# A nanobody against the FCP1 homology domain of TIM50

The target is the FCP1 homology domain of TIM50, a subunit of the mitochondrial inner membrane import translocase, from Cryptococcus neoformans var. neoformans serotype D. The site combines largely hydrophobic strands with neighboring helices and loops.

Target sequence: PHQRPYTLCIDLEGLLVHSSWDRTHGWRTAKRPGVDYFLGYLSQFYEIVLFSSQPLYTAAPIAEKIDPYQAFMPYRLFRESTRSVKGKVVKDISFLNRDPSKVIVLDVNPEHVALQPENGIVLQPWNGSPGDKGLVDMIPFLESI

Starting nanobody: QVQLVESGGGLVQPGGSLRLSCAASGFIFKINVMNWVRQPPGKGLEWVSDINPLDGKTTYADSVEGRFTIIRDNDKKMVYLQMTSLKTEDTAVYYCARGYLLLYGRLSLSELTYEGQGTQVTVSS

Predicted structure:
Amino acid sequence: PHQRPYTLCIDLEGLLVHSSWDRTHGWRTAKRPGVDYFLGYLSQFYEIVLFSSQPLYTAAPIAEKIDPYQAFMPYRLFRESTRSVKGKVVKDISFLNRDPSKVIVLDVNPEHVALQPENGIVLQPWNGSPGDKGLVDMIPFLESI
Amino acid sequence: QVQLVESGGGLVQPGGSLRLSCAASGFIFKINVMNWVRQPPGKGLEWVSDINPLDGKTTYADSVEGRFTIIRDNDKKMVYLQMTSLKTEDTAVYYCARGYLLLYGRLSLSELTYEGQGTQVTVSS
């Protein structure tokens, strides 16, 4: 049985990490400041589900590096679990087998939450800035729910 | 499932006051931006006010600023609109509307969700 009444679905690219192309090193992925604390702390209050619009092959290795024992994000969904609605990628939470009144979708793209916008919180995507506080500033709000 | 129920409207004289209420259920109230929107007789919808759940910041249409106050009560899942110094131009059906939280912007009228029947406010001598 779950000890956490709410489910928190979180995006990957732009929310937890920033990926960029470097001519010398190829693709690089950086962790957003505070991501380890964010996941570790909020996993006490939420069932955390990674829900990325990226394909499994692209996103799963990144998720593994962030949470290598699936300690904080035991459930992981990728592009293959999204729906296409009018040509847009949408994260349809009706398929989660959870009470929809207790699911929050934290994302960086409003199109992703278009089917259940009342469940969405849309942040500005992280651009790789090392001084970013966008993720850690959300912790008190999410804890208070 | 999802419900927004407006109440508190009525007939009031110019210069008078009213407090509208909106009772919410069926969704996570604490994460939604709550809005008041009105429809004057024979006209389209006009945005009135919103209140941000993250920081509590309120914004108002120019026509009502200084006269109306939006208030939210997360524990009771209620939104209020305290209206003072009412004018005949404030006559309208008032609706409560919800929108997803967008940290660096505001949703348009067409992006808001409306569930209730509204409540009629009539300002007349």
């Amino acid at each position: 049985p779950h000890q956490r009444p709410y489910t928190l679905c979180i995006d990957l690219e732009g929310l937890l990490v920033h990926s960029s192309w470097d001519r010398t090193h190829g693709w690089r992925t950086a962790k957003r400041p505070g991501v380890d604390y964010f996941l570790g702390y909020l996993s006490q209050f939420y069932e955390i589900v990674l829900f990325s619009s990226q394909p499994l092959y692209t996103a799963a290795p990144i998720a593994e590096k962030i949470d290598p024992y699936q300690a904080f994000m035991p459930y992981r969904l990728f592009r293959e679990s999204t729906r296409s609605v009018k040509g847009k990628v949408v994260k349809d939470i009706s398929f989660l087998n959870r009470d929809p009144s207790k699911v929050i979708v934290l994302d960086v793209n409003p199109e992703h939450v278009a089917l259940q916008p009342e469940n969405g919180i849309v942040l500005q995507p992280w651009n790789g800035s090392p001084g970013d506080k966008g993720l850690v500033d959300m912790i008190p709000f999410l804890e208070s729910i | 499932q999802v419900q927004l129920v407006e109440s508190g409207g009525g007939l009031v004289q110019p210069g008078g006051s009213l407090r509208l209420s909106c009772a919410a259920s069926g969704f996570i109230f604490k994460i939604n931006v709550m809005n008041w929107v009105r429809q004057p007789p024979g006209k389209g919808l006009e945005w009135v006010s919103d209140i941000n759940p993250l920081d509590g910041k309120t914004t108002y249409a120019d026509s009502v600023e200084g006269r109306f106050t939006i208030i939210r009560d997360n524990d009771k899942k209620m939104v209020y609109l305290q209206m003072t110094s009412l004018k005949t131009e404030d006559t309208a059906v008032y609706y409560c509307a919800r929108g997803y939280l967008l940290l660096y912007g505001r949703l348009s009228l067409s992006e808001l969700t409306y569930e209730g029947q509204g409540t009629q406010v009539t300002v007349s001598s």

Numbering is sequential along each chain and follows no antibody scheme. No experiment stands behind these structures or outcomes; all are predictions.

Initially, binder L101 and L103 form backbone hydrogen bonds with target V122. Binder I31 lies against target I121 and F141, while binder N32 and R98 engage target E118. Each step modifies the reference, the best design so far, and substitutions carry forward only where stated.

## CDR3 along the target strand

Under Y104E, predicted affinity goes down. Glutamate still touches target Q124, as tyrosine does, but binder L103 loses its hydrogen bond to target V122. New contacts from binder L54 and L103 to target M138 apparently do not compensate.

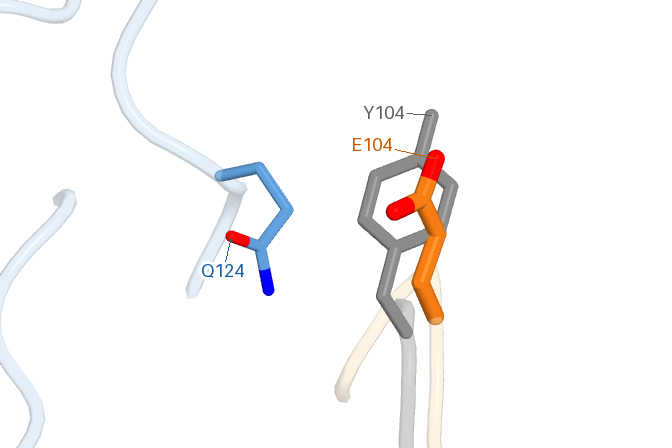
Y104E beside target Q124, with the old side chain gray, the new one orange and target residues blue. The close-ups each come from a single predicted structure, whose polar contacts are dashed; the description keeps to bonds found in a majority of the models.

L101Y+S110R has a large predicted consequence for complex formation: a loss. In the reference, binder L101 rests against target I121 and F141, while binder S110 makes no lasting contact. The variant cannot be placed reliably, and the two effects cannot be separated.

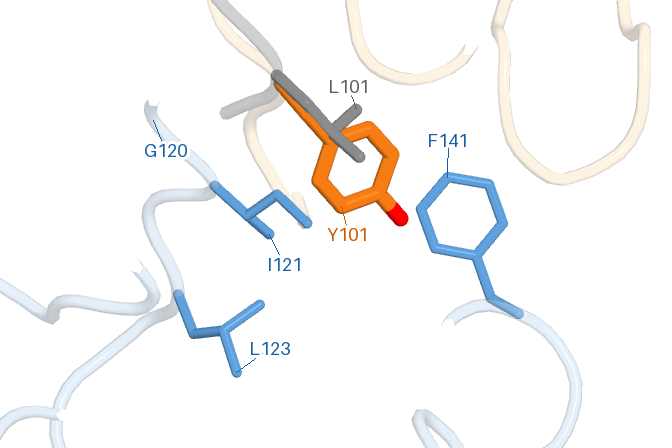
L101Y with target G120, I121, L123 and F141.

L101S is predicted to be an affinity-reducing change. No dependable binding geometry emerges. Small, polar serine probably cannot replace leucine's hydrophobic contact with target I121 and F141, even though its backbone could form the same hydrogen bond.

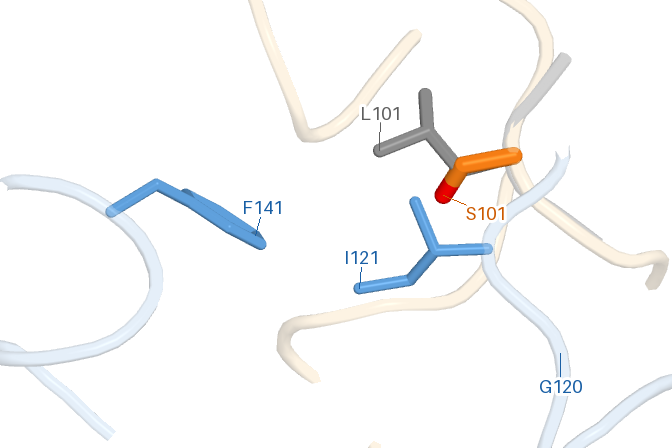
L101S with target G120, I121 and F141.

## The helices flanking the strand

With N32H, binding drops sharply, according to the model. The CDR1 asparagine hydrogen-bonds to the backbone of target E118, whereas the histidine variant has no well-defined placement. The larger ring may be unable to reproduce the amide's bonding geometry.

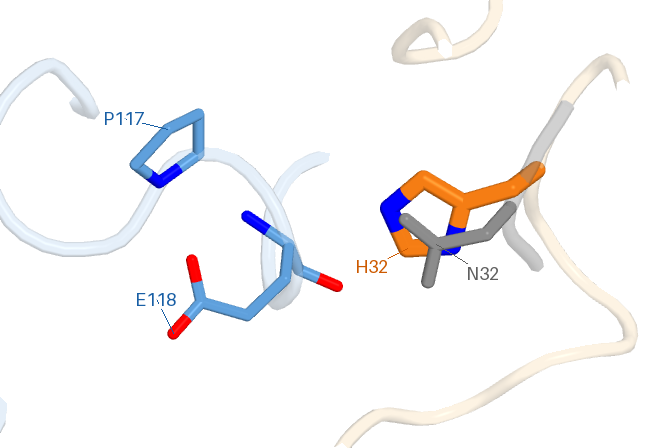
N32H with target P117 and E118.

The computed effect of L54F+Y100P is to raise affinity. In CDR2, phenylalanine keeps leucine's contact with target F141 and adds M138. In CDR3, proline retains target P117 but gives up tyrosine's contacts with P110 and V122; binder F27 also leaves target E118. This step alone cannot apportion the credit. The pair becomes the reference.

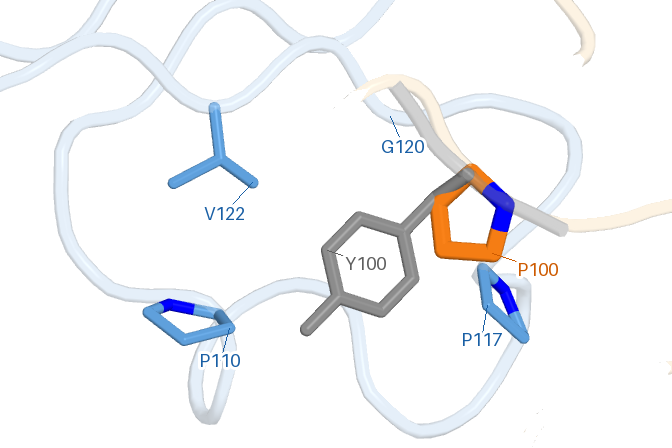
Y100P with target P110, P117, G120 and V122.

## The strand and the adjoining hydrophobic patch

Under L103Y+Y104H, expected affinity goes down. Binder Y103 keeps the backbone hydrogen bond and spreads across target V122 to P125, the stretch binder Y104 covers in the reference. H104 finds no stable partner, and binder L101 loses target I121. Moving the tyrosine appears to rearrange the packing at a cost.

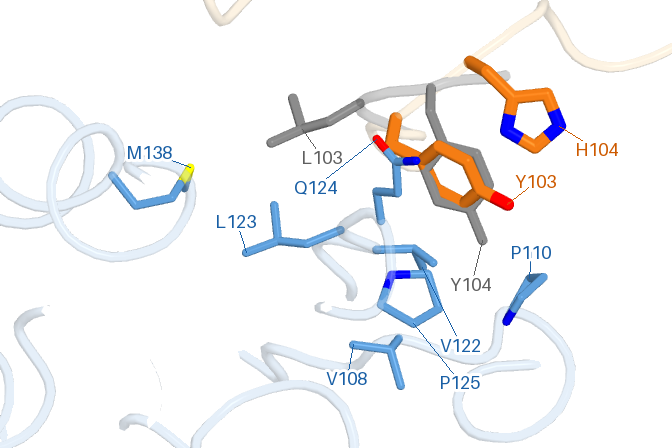
L103Y+Y104H with target V122, L123, Q124 and P125.

The reversion F54L makes little difference to modelled complex formation. Leucine touches target M138 and F141, as phenylalanine does. Since this variant differs from the start only by Y100P, the earlier gain is attributable to proline. The reference keeps F54.

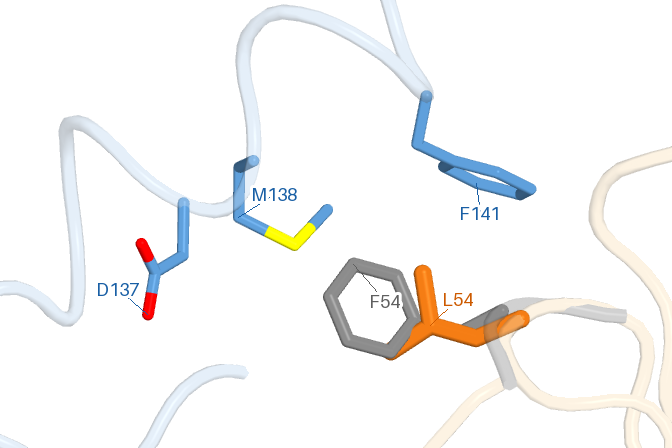
F54L with target D137, M138 and F141.

L101I+L102T is computed to be affinity-reducing. Both positions keep their target partners: I121, F141 and the V122 backbone for I101, and V122 for T102. In CDR1, however, I28 loses target I104, and K30 loses its hydrogen bond to the target S144 backbone, although F27 regains target E118. Adjacent β-branched residues may shift how the nanobody sits.

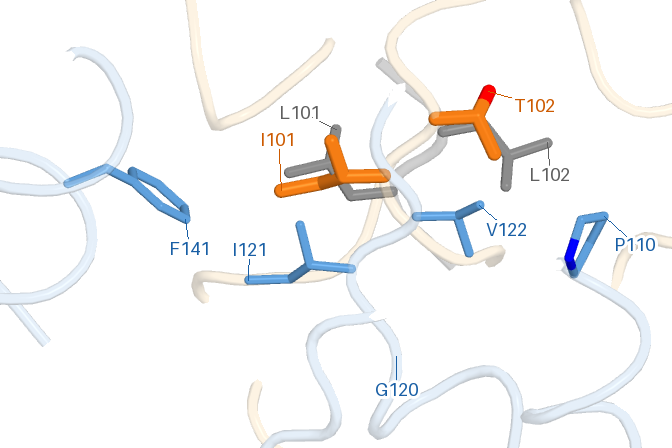
L101I+L102T with target P110, I121, V122 and F141.

With Y104F, modelled binding holds steady. Phenylalanine preserves contact with target V122, L123 and Q124, losing only P125. The ring seems to do the useful work, with the hydroxyl dispensable.

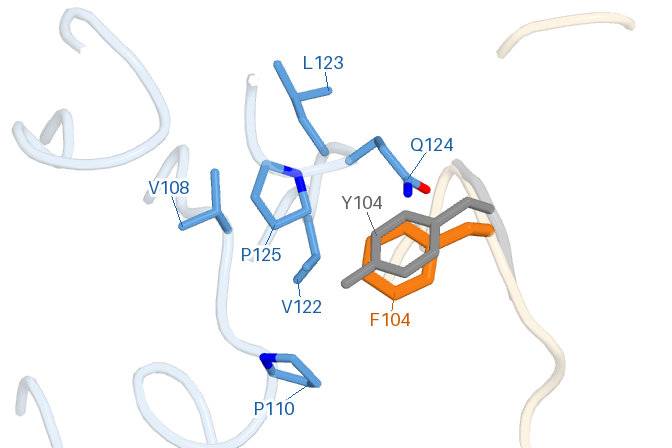
Y104F with target V122, L123, Q124 and P125.

The predicted effect of P53F+L103I is to lower affinity greatly. In the reference, binder P53 only grazes target F141, while binder L103 bonds to target V122 and leans on L123. The variant has no reliable bound arrangement. Either added bulk in CDR2 or branching beside the paired backbone could be responsible.

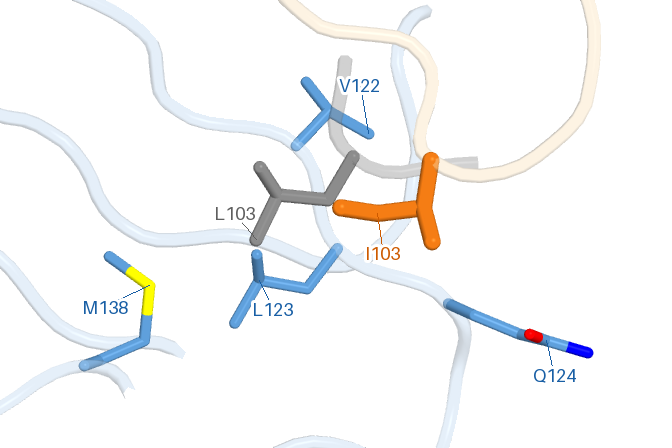
L103I with target V122, L123, Q124 and M138.

Under F54K, computed affinity stays about the same. Lysine still meets target M138 and F141, presumably through its aliphatic stem. Other contacts shift both ways: binder L103 gains target M138, for example, while binder Y104 loses target L123. Position 54 evidently needs no aromatic ring.

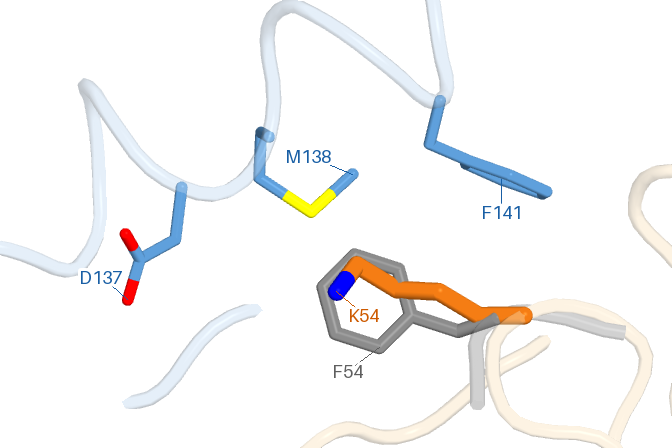
F54K with target D137, M138 and F141.

For Y104W, the predicted consequence for complex formation is a loss. Tryptophan keeps target Q124 and P125 but leaves V122 and L123. Binder I28 also loses target I104, while binder F54 gains target D137. The larger indole may fit the strand less well than a single six-membered ring.

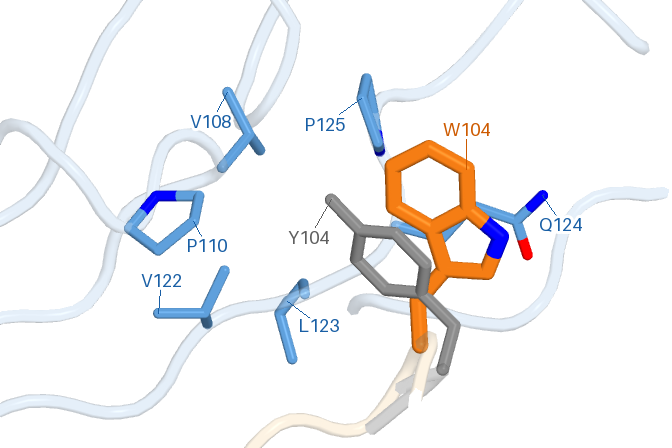
Y104W with target V122, L123, Q124 and P125.

F54L+L101Y is modelled as strongly affinity-reducing. The complex is too uncertain to assign contacts. Because F54L alone is neutral, L101Y is the likely cause, consistent with its earlier pairing with S110R. The space against target I121 and F141 appears to suit leucine, with tyrosine too bulky and serine too small or polar.

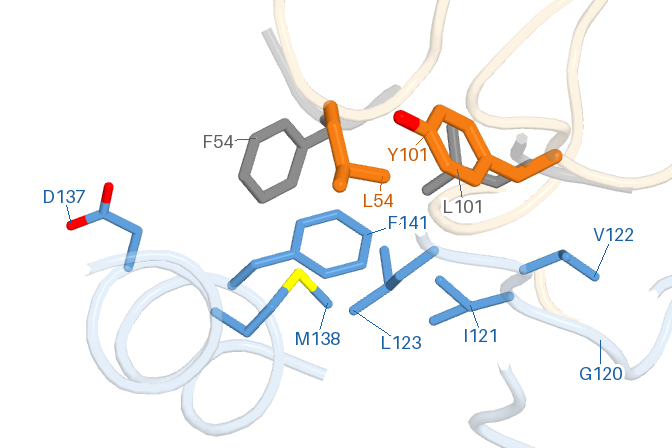
F54L+L101Y with target I121, V122, M138 and F141.

## The Y6 patch and the surface around V122 on the target

With I28V+L102T, binding drops in the prediction. The shorter valine keeps target S101 and I104 but loses Y6 and K102. Threonine, like leucine, touches target V122. Both pairs containing L102T have so far lost ground, which casts suspicion on threonine without isolating it.

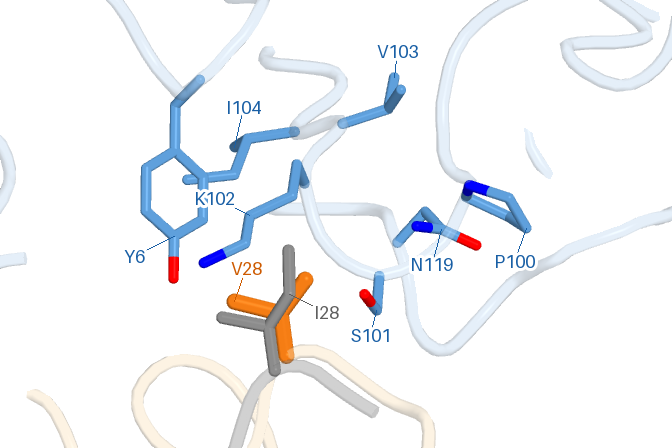
I28V with target Y6, S101, K102 and I104.

The modelled effect of L102R is to raise affinity. Arginine retains target V122 and also reaches P110. No salt bridge appears, so the benefit may come from its long side chain lying across the surface. L102R joins the reference.

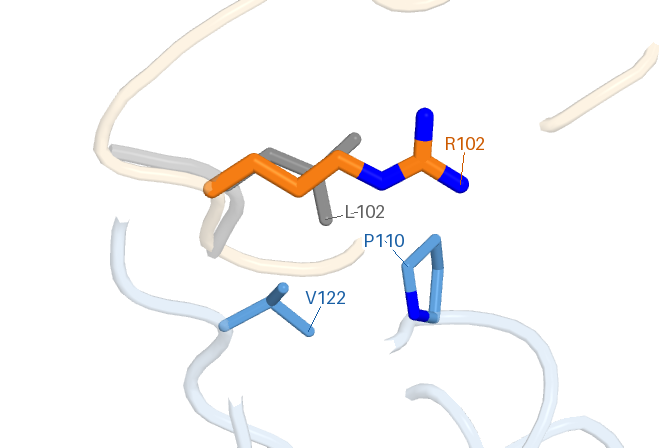
L102R with target P110 and V122.

Under I28V+Y104F, predicted affinity holds steady. Binder V28 matches isoleucine's contacts with target Y6, S101 and I104, and binder F104 matches tyrosine's along the strand. Binder T113 gains a hydrogen bond to target E118. Valine's acceptance here points further toward threonine as the liability in I28V+L102T, although the background differs.

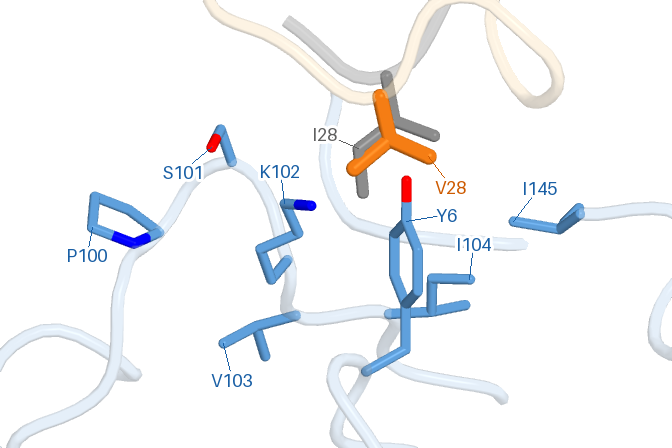
I28V with target Y6, S101, K102 and I104.

## The helical surfaces on either side of the strand

P100I+R102T brings a computed gain in complex formation. Where proline touches only target P117, isoleucine also reaches V113, G120 and V122. Threonine keeps target V122 but gives up P110, and binder K30 loses target I145. Isoleucine's broader hydrophobic contact is the plausible source of the gain, though this step does not isolate it. Both substitutions carry forward.

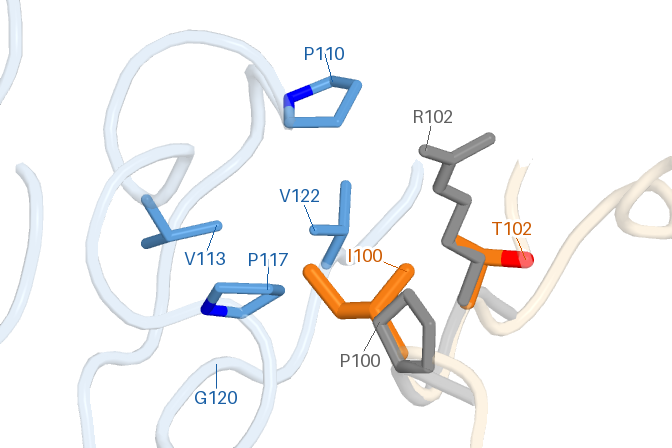
P100I+R102T with target P110, V113, P117, G120 and V122.

F54L+T102R is predicted to be slightly affinity-enhancing. Leucine retains target F141 but loses M138, and arginine, like threonine, contacts only target V122. These contacts do not explain the gain, though the earlier single substitutions suggest that arginine contributes. This variant becomes the reference.

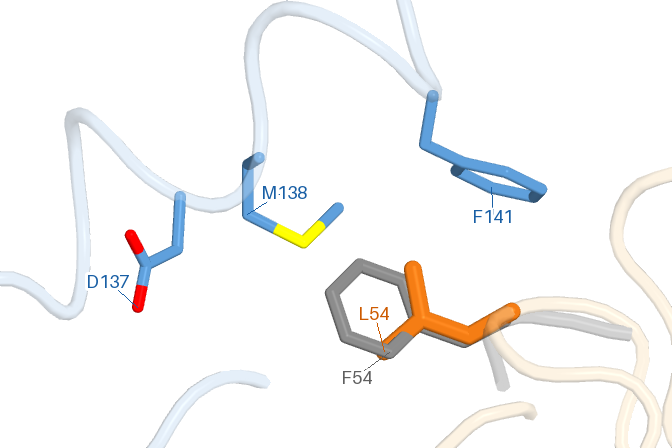
F54L with target D137, M138 and F141.

With I100W, modelled binding drops steeply. Tryptophan keeps target P117 but trades G120 and V122 for P110 and V113. Binder R102 and Y104 also lose target V122, while binder I28 gains target K102, V103 and I104. The bulky ring may push CDR3 side chains off the strand, which would also fit the benefit of replacing the original tyrosine.

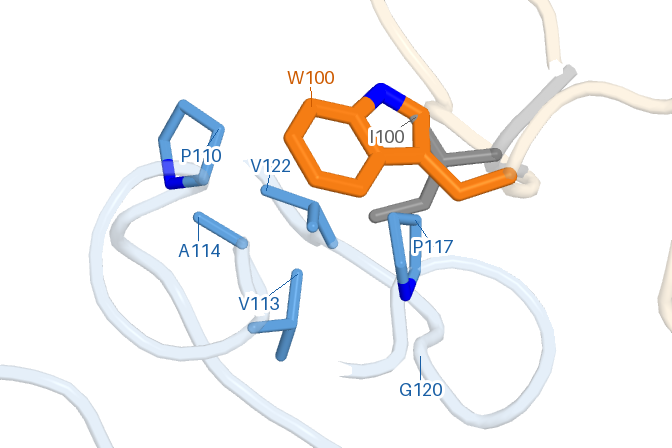
I100W with target P110, V113, P117, G120 and V122.

## The interface as a whole

The best design is the reference produced by F54L+T102R. It differs from the start only by Y100I+L102R and is predicted to bind far better, with a confidently modelled interface.

Final nanobody: QVQLVESGGGLVQPGGSLRLSCAASGFIFKINVMNWVRQPPGKGLEWVSDINPLDGKTTYADSVEGRFTIIRDNDKKMVYLQMTSLKTEDTAVYYCARGILRLYGRLSLSELTYEGQGTQVTVSS

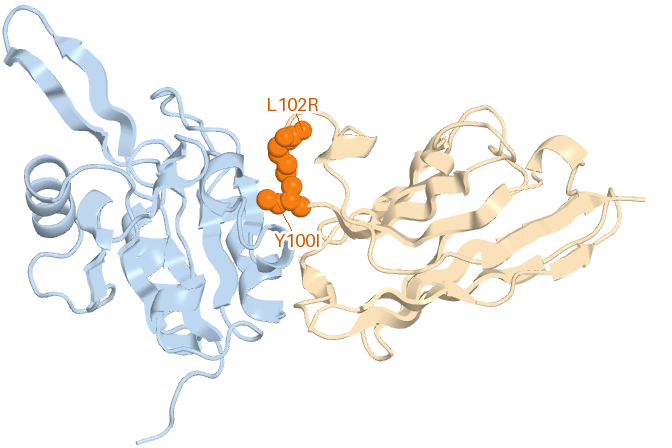
The final complex, with the target pale blue, the binder pale orange and the side chains of Y100I+L102R as orange spheres.

The predictions favor a CDR3 that pairs with the target V122 backbone through binder positions 101 and 103. Leucine is the best-supported choice at both, although 103 is varied only alongside other positions. Position 100 favors isoleucine against target P117, G120 and V122, and position 102 favors arginine. Position 104 takes tyrosine or phenylalanine, even though Y104 hydrogen-bonds to the target V108 backbone in the final model.

Binder N32 and R98 hold target E118 through a hydrogen bond and a salt bridge, respectively, while binder I31 covers the patch around target I121 and F141; the roles of I31 and R98 are inferred from contacts alone. Position 54 is permissive, accepting leucine, phenylalanine or lysine. The predictions disfavor bulky aromatics at 100, tyrosine or serine at 101, histidine at 32, and glutamate or tryptophan at 104.